An arginine on a strand of the target, a bacterial DUF5615 domain-containing protein, sits at the heart of this site, offering a charged tip for salt bridges and a long stem to pack against. Beside it lies a patch lined with phenylalanines. Every structure and outcome described here comes from a computational model and has not been verified by measurement.

Target sequence: MNFFSDHDVYGQTIKFLHAHGHSVTRAQDVGLADAEDLEILRHATNHNLILLTRDSDFGILVFQQQEYSRGVIFLRVHPITLHAVHQQLLRVLAELTEAELYRSFITVESTRYRLRKLP

Starting minibinder, 94 residues: LRALLRDPDLTPEQRAIVRALFFLEFDKLAYADSVVDAATGERRVFSEEEKRRVRAYFERLRREVEEGGVAAAERIAARLDDDDADDRGVRRVV

Predicted starting complex, target first:
């Protein structure tokens, strides 16, 4: 699949996704390196890309401020949990259909993933 | 709120409080419709009543941060960084 990442997603995560047959366009690759979260969210939405992020602020944008989204994967990850969270990310991509991914806000953690329908 | 975390004038203590409040608001708003456990592969789907209990749980933690200051914020921030502690707290209310 083709994902859009904000500027805070680890390079190791992008390499991991590439190694498993996915592509990632980064915010810095499209001139959005210094963009605010709302602009990043709107770029992903307008291009029908699922947003990869480590920033829970996108949850507030989507659920509190009701900003439209075509799908978000929130990686609740830091350097010592990278391997475990990457394994859960593979499970998300294997167990959910594209249609489910496009209508969901998914929180990926070291021991589980959490699914919430987009409003 | 993200702009507040970038403020260079925040003490480490103030930053812990702002971070804890931010994560608690996110979990209150958007915790889950369902959760899939890594060990079992089992999907747990939350009813509307269970979602209300989860929201109330995170609202209670938010009040603890507001009332308890830096010590409460540091304790709760450490808990939020531990996925298992967070999940155990939610399981107790659903």
């Amino acid at each position: 699949m083709n994902f859009f990442s904000d500027h805070d997603v680890y390079g190791q995560t992008i390499k991991f996704l590439h190694a498993h047959g996915h592509s990632v366009t980064r915010a810095q690759d499209v001139g959005l390196a210094d963009a605010e979260d709302l602009e990043i969210l709107r770029h992903a939405t307008n291009h029908n890309l699922i947003l990869l992020t480590r920033d829970s602020d996108f949850g507030i944008l989507v659920f509190q401020q009701q900003e439209y989204s075509r799908g978000v994967i929130f990686l609740r990850v830091h350097p010592i949990t990278l391997h475990a969270v990457h394994q859960q990310l593979l499970r998300v991509l294997a167990e959910l259909t594209e249609a489910e991914l496009y209508r969901s806000f998914i929180t990926v953690e070291s021991t589980r993933y959490r699914l919430r329908k987009l409003p | 709120l993200r702009a507040l975390l970038r403020d260079p004038d925040l003490t480490p203590e103030q930053r812990a409080i702002v971070r804890a409040l931010f994560f608690l608001e996110f979990d209150k708003l958007a915790y889950a419709d369902s959760v899939v456990d890594a060990a079992t592969g089992e999907r747990r789907v939350f009813s509307e009543e269970e979602k209300r209990r989860v929201r109330a749980y995170f609202e209670r933690l938010r009040r603890e941060v507001e009332e308890g200051g830096v010590a409460a914020a540091e304790r709760i921030a450490a808990r939020l960084d531990d996925d298992d502690a967070d999940d155990r707290g939610v399981r107790r209310v659903v």

That arginine is target Arg114. The binder pairs a short strand with the strand carrying it, lays its second helix across the aromatic patch, and brings its fifth helix near target Glu109 and Arg112. All changes are to the binder, and each variant is compared with the template, the best design so far.

Does changing glutamate 25 to phenylalanine and phenylalanine 26 to isoleucine favour or disfavour binding?

Prediction: It strongly disfavours binding. In the template's second helix, Glu25 hydrogen-bonds to target Gln64, while Phe26 nestles against target Ser56, Gly59, Phe74 and Phe105. The variant cannot be placed reliably on the target, so its contacts are unknown, and either change could be responsible.

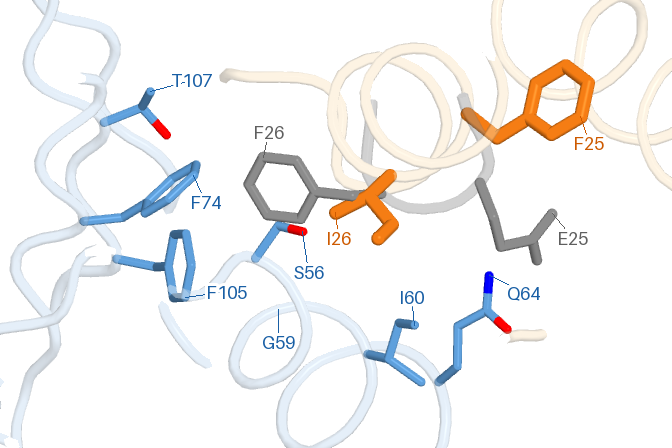
Glutamate 25 to phenylalanine and phenylalanine 26 to isoleucine, with old side chains in gray, new ones in orange, and target residues including Gln64, Phe74 and Phe105 in blue. Each close-up shows one of several predicted models, with close polar atoms joined by dashes; only those that persist from model to model count as bonds in the text.

Is alanine 32 to methionine something I'd regret ordering?

Prediction: Probably; modelled binding gets much worse. Binder Ala32 rests against target Arg114 from the loop just before the binder's strand. With methionine, no dependable bound arrangement emerges, perhaps because this turn has little room for a long side chain.

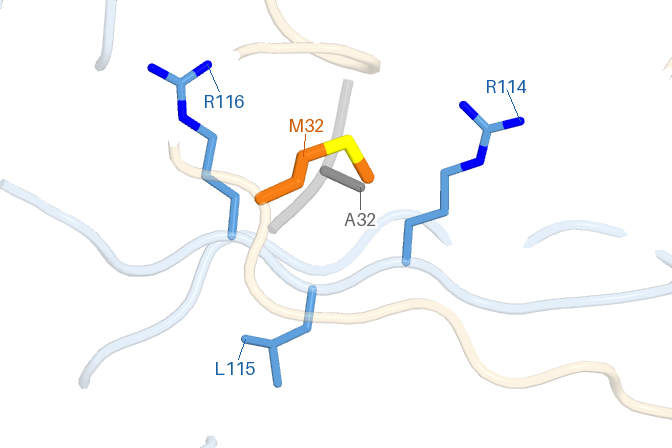
Alanine 32 to methionine, beside target Arg114, Leu115 and Arg116.

Is the interaction likely to be reinforced by phenylalanine 26 to threonine with alanine 30 to leucine?

Prediction: No, it is likely undermined. Binder Thr26 only grazes target Ser56, giving up the ring's broad packing. One helical turn along, Leu30 keeps alanine's contact with target Phe63 and also reaches target Gly59 and Phe105. Leucine may partly fill the vacated space, but apparently not enough, and binder Asp33 also loses its salt bridge to target Arg116.

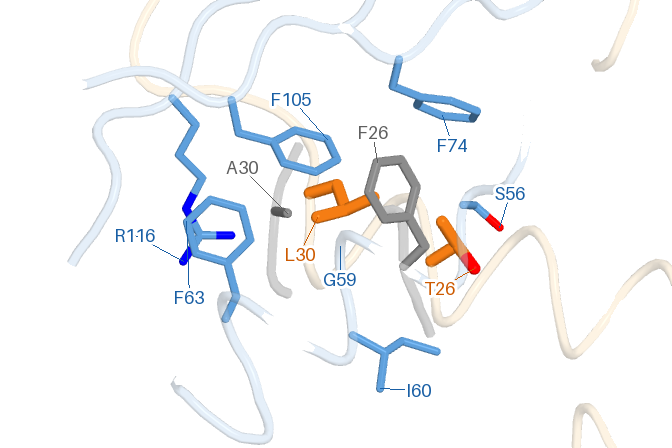
Phenylalanine 26 to threonine and alanine 30 to leucine, with target Ser56, Phe63, Phe74 and Phe105.

Is binding favoured or disfavoured by phenylalanine 22 to glutamate with phenylalanine 26 to isoleucine?

Prediction: It is heavily disfavoured. Binder Phe22, also in the second helix, lightly brushes target Ser56, Asp57 and Ile60, and the variant has no trustworthy placement. A glutamate might be repelled by that aspartate, but its effect cannot be separated from the loss of the Phe26 ring.

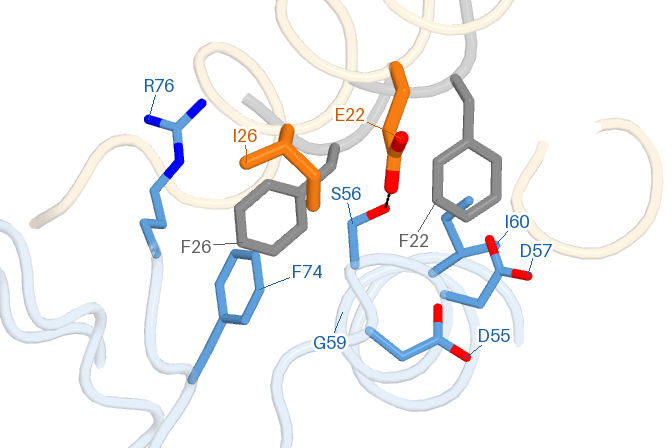
Phenylalanine 22 to glutamate and phenylalanine 26 to isoleucine, near target Ser56, Asp57, Ile60 and Phe74.

Would I regret ordering phenylalanine 26 to isoleucine on its own?

Prediction: Probably; computed binding falls sharply. This change alone is enough to leave the model unsure where the binder sits. Isoleucine is hydrophobic too, but it is shorter and branches near the backbone, so it presumably cannot meet target Phe74 and Phe105 or lie against target Gly59 as a flat ring does.

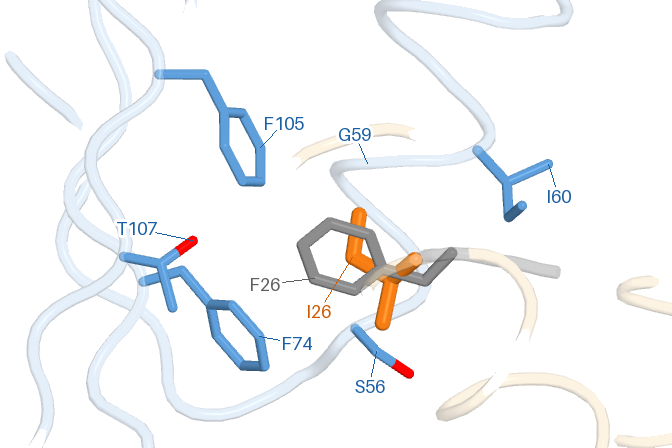
Phenylalanine 26 to isoleucine, among target Ser56, Gly59, Phe74 and Phe105.

Are aspartate 83 to proline and aspartate 86 to leucine likely to reinforce the interaction?

Prediction: Yes, it is likely reinforced. Both aspartates, in the binder's fifth helix, sit near the negatively charged target Glu109, although Asp83 hydrogen-bonds to target Ser110 and Asp86 forms a salt bridge with target Arg76. Pro83 still lies against Glu109 and makes a backbone hydrogen bond to target Arg112, while Leu86 only skims target Arg76 and Arg114. Binder Asp84 gains a salt bridge to target Arg112, and binder Asp27 gains one to target Arg76. Relief of charge repulsion plausibly outweighs the lost bonds, though neither change can be credited alone. Both enter the template.

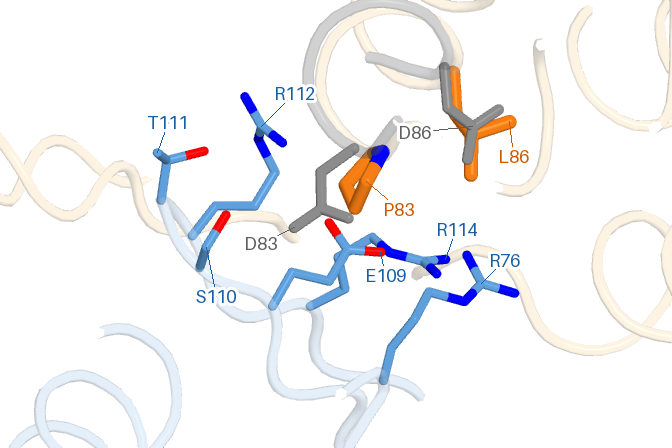
Aspartate 83 to proline and aspartate 86 to leucine, with target Arg76, Glu109, Ser110 and Arg112.

Does phenylalanine 22 to methionine, together with alanine 32 to leucine, favour or disfavour binding?

Prediction: It disfavours binding by a wide margin. In the current template, Phe22 presses against target Ser56, Asp57 and Ile60, and Ala32 just reaches target Arg114, Leu115 and Arg116. The variant yields no reliable complex. Bulk at position 32 is a reasonable suspect, given the earlier methionine there, but losing the ring at 22 may also matter.

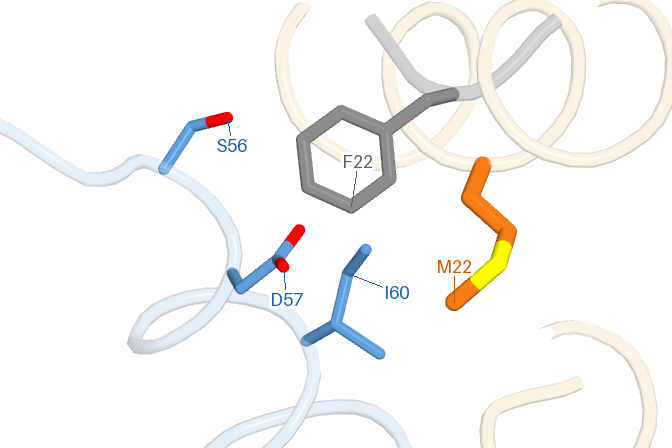
Phenylalanine 22 to methionine, beside target Ser56, Asp57 and Ile60.

Binding-wise, is serine 34 to histidine an order I'd regret?

Prediction: Probably; expected binding is far weaker. Ser34, in the binder's strand, pairs backbone to backbone with target Leu115, and with histidine the binder's position becomes uncertain. Histidine could make the same backbone bond, so the trouble may be fitting its ring beside the paired strands.

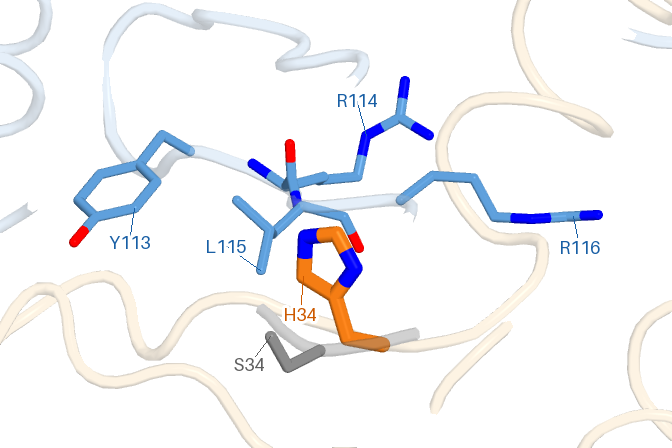
Serine 34 to histidine, laid onto the template's pose, with target Tyr113, Arg114, Leu115 and Arg116.

Is aspartate 33 to glycine likely to strengthen the interaction?

Prediction: No, it is likely to be severely undermined. Binder Asp33 pairs with the backbone of target Leu115, hydrogen-bonds to that of target Lys117, and lies against target Arg116 in a salt bridge. The model finds no convincing fit for the variant. Glycine removes the charge and adds flexibility, either of which could loosen the strand.

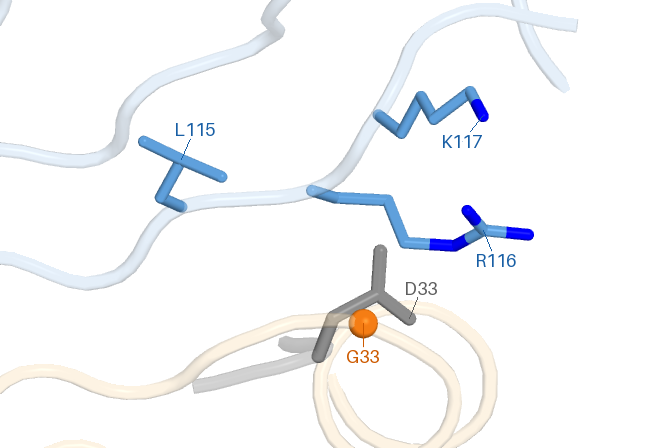
Aspartate 33 to glycine, next to target Leu115, Arg116 and Lys117.

Do phenylalanine 26 to isoleucine and leucine 29 to phenylalanine favour or disfavour binding?

Prediction: They greatly disfavour it. Binder Leu29 touches target Gln64 and makes a backbone hydrogen bond to target Arg116. As with the other Ile26 variants, the docking is unreliable, so a ring one turn further along the helix does not appear to replace the one removed.

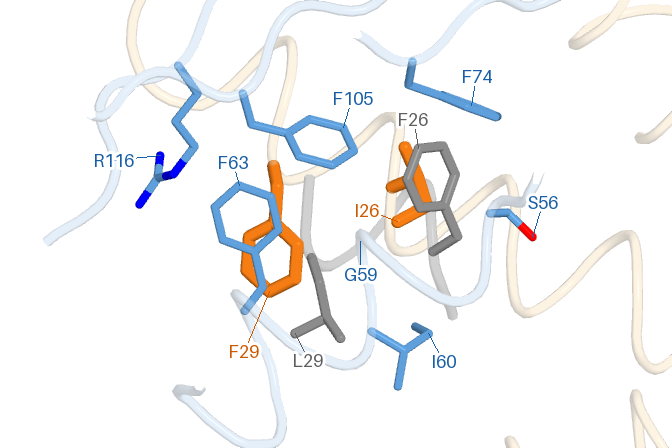
Phenylalanine 26 to isoleucine and leucine 29 to phenylalanine, with target Ile60, Phe63, Phe74 and Phe105.

Would I be sorry to have ordered arginine 6 to tyrosine with proline 83 to lysine?

Prediction: Probably; modelled binding is much poorer. Position 6, in the binder's first helix, has no lasting target contact with either side chain. Lys83 only brushes target Glu109 and Arg112, which proline engages more closely, and binder Asp84 loses its bonds to target Thr111 and Arg112. Proline's rigidity may help position its neighbour, though an indirect effect of the tyrosine remains possible.

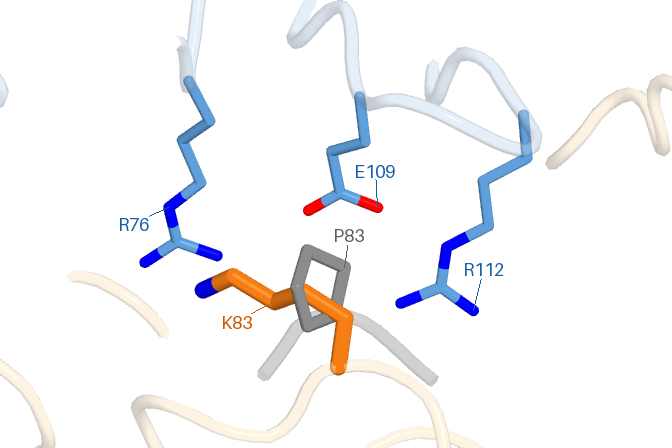
Proline 83 to lysine, near target Arg76, Glu109 and Arg112.

Is the interaction likely to be reinforced by phenylalanine 23 to lysine?

Prediction: Yes, likely reinforced. Phe23, in the binder's second helix, makes only glancing contact with target Ser56, and Lys23 makes no consistent contact at all. The contacts do not explain the gain, although lysine may suit an exposed position better. Lys23 joins the template.

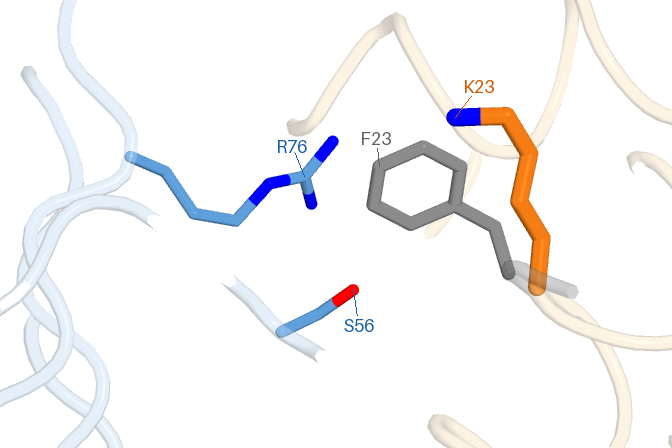
Phenylalanine 23 to lysine, with target Ser56 and Arg76.

Does pairing phenylalanine 26 to threonine with proline 83 to arginine favour or disfavour binding?

Prediction: It strongly disfavours binding. Binder Thr26 meets target Ser56 and Ile60 but misses Phe74 and Phe105, and binder Glu25, Leu29 and Ala30 each lose packing. Binder Arg83 gains a salt bridge to target Glu109, but gives up the backbone bond to target Arg112 and approaches the positive target Arg76 and Arg114. Lost packing and charge repulsion could both contribute.

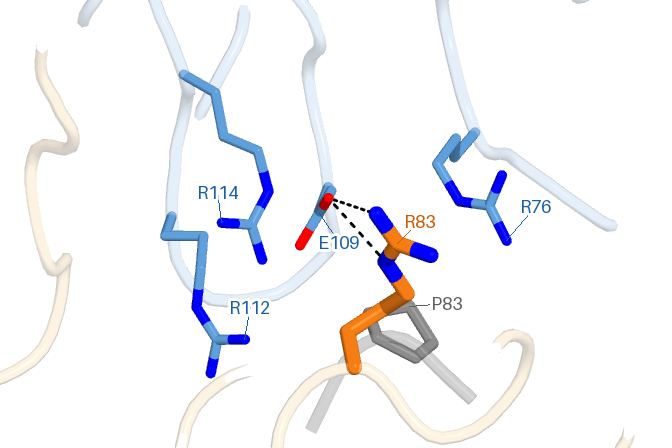
Proline 83 to arginine, among target Arg76, Glu109, Arg112 and Arg114.

Is glutamine 14 to glutamate something I'd regret ordering?

Prediction: Not really; computed binding is about the same. Neither side chain at this second-helix position keeps contact with the target, which probably explains why the added charge matters little. The template retains Gln14.

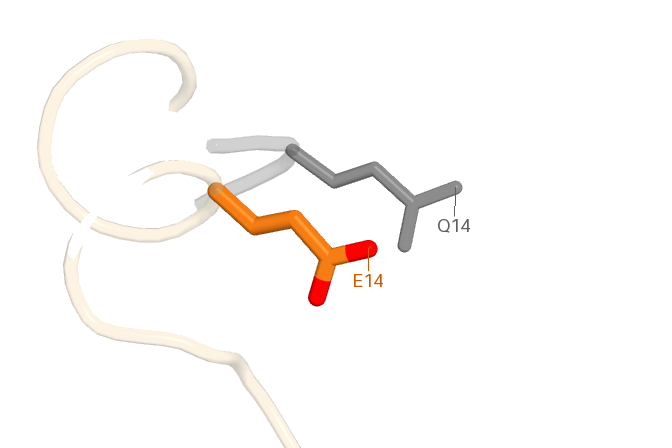
Glutamine 14 to glutamate, with no target residue close enough to be drawn.

Are lysine 23 to phenylalanine and valine 93 to alanine likely to reinforce the interaction?

Prediction: No, it is likely left much as it is. The restored Phe23 rests on target Ser56, while position 93, near the binder's end, has no regular contact either way. Binder Asp84 gains packing against target Thr111, and Pro83 loses its backbone bond to target Arg112. The contacts do not show why undoing the earlier gain costs so little here. Neither change is kept.

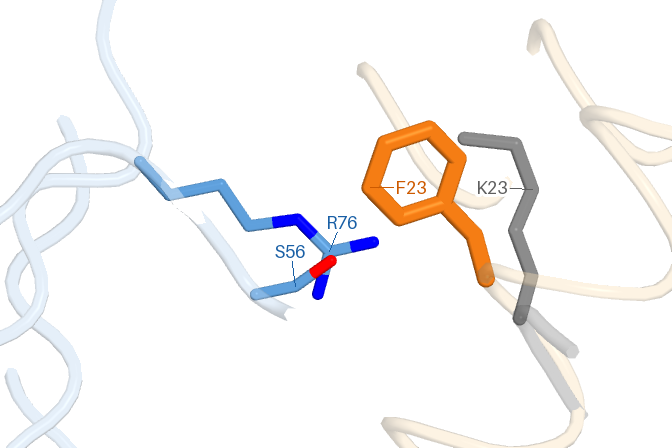
Lysine 23 to phenylalanine, with target Ser56 and Arg76.

Does lysine 23 to phenylalanine with arginine 88 to glutamate favour or disfavour binding?

Prediction: It heavily disfavours binding. Binder Phe23 scarcely reaches target Ser56, position 88 has no stable target contact before or after, and binder Asp84 loses its hydrogen bond to target Thr111. Since Phe23 is tolerated in the previous variant, suspicion falls on Glu88, which might unsettle the already acidic fifth helix, but that change is not tested alone.

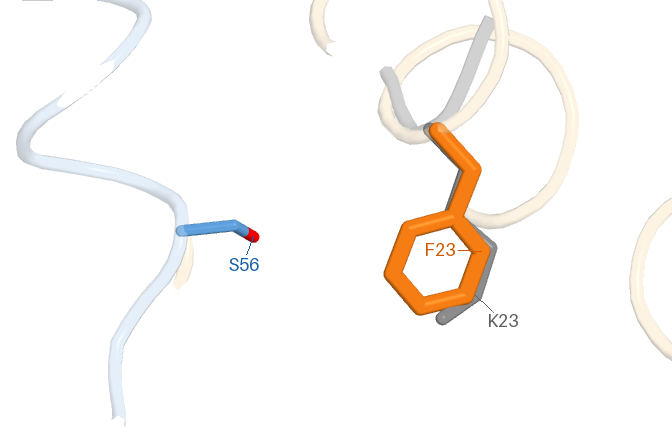
Lysine 23 to phenylalanine, beside target Ser56.

The best design overall carries phenylalanine 23 to lysine, aspartate 83 to proline and aspartate 86 to leucine. It is predicted to bind far better than the starting design, with a confidently modelled interface.

Final sequence: LRALLRDPDLTPEQRAIVRALFKLEFDKLAYADSVVDAATGERRVFSEEEKRRVRAYFERLRREVEEGGVAAAERIAARLDDPDALDRGVRRVV

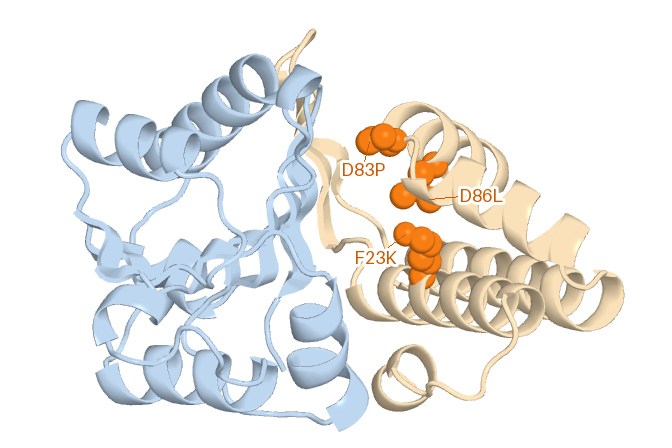
The whole final complex, with the target in pale blue, the binder in pale orange, and side chains that differ from the start as orange spheres.

What does this target want from a binder?

The predictions favour phenylalanine at binder position 26, reaching target Phe74 and Phe105, with hydrophobic support from binder Phe22, Leu29 and Ala30. Every variant with isoleucine or threonine at 26 fares worse. They also favour an undisturbed binder strand from 33 to 36, paired with target Tyr113 and Leu115, with small side chains at 32 and 34 and aspartate at 33 facing target Arg116. Target Arg114 is held by a salt bridge from binder Asp27 and packing from Tyr31 and Val35, though no variant tests those positions.

In the fifth helix, the predictions favour uncharged Pro83 and Leu86 together, while binder Asp84 and Asp87 pair with target Arg112. At the interface's edge, binder position 23 does better with lysine than phenylalanine when changed alone. The things to avoid are losing the ring at 26, adding bulk at 32 or 34, and putting glycine at 33. Less certainly, because they are only tested in combination, a charged side chain at 83 and glutamate at 88 also look unfavourable.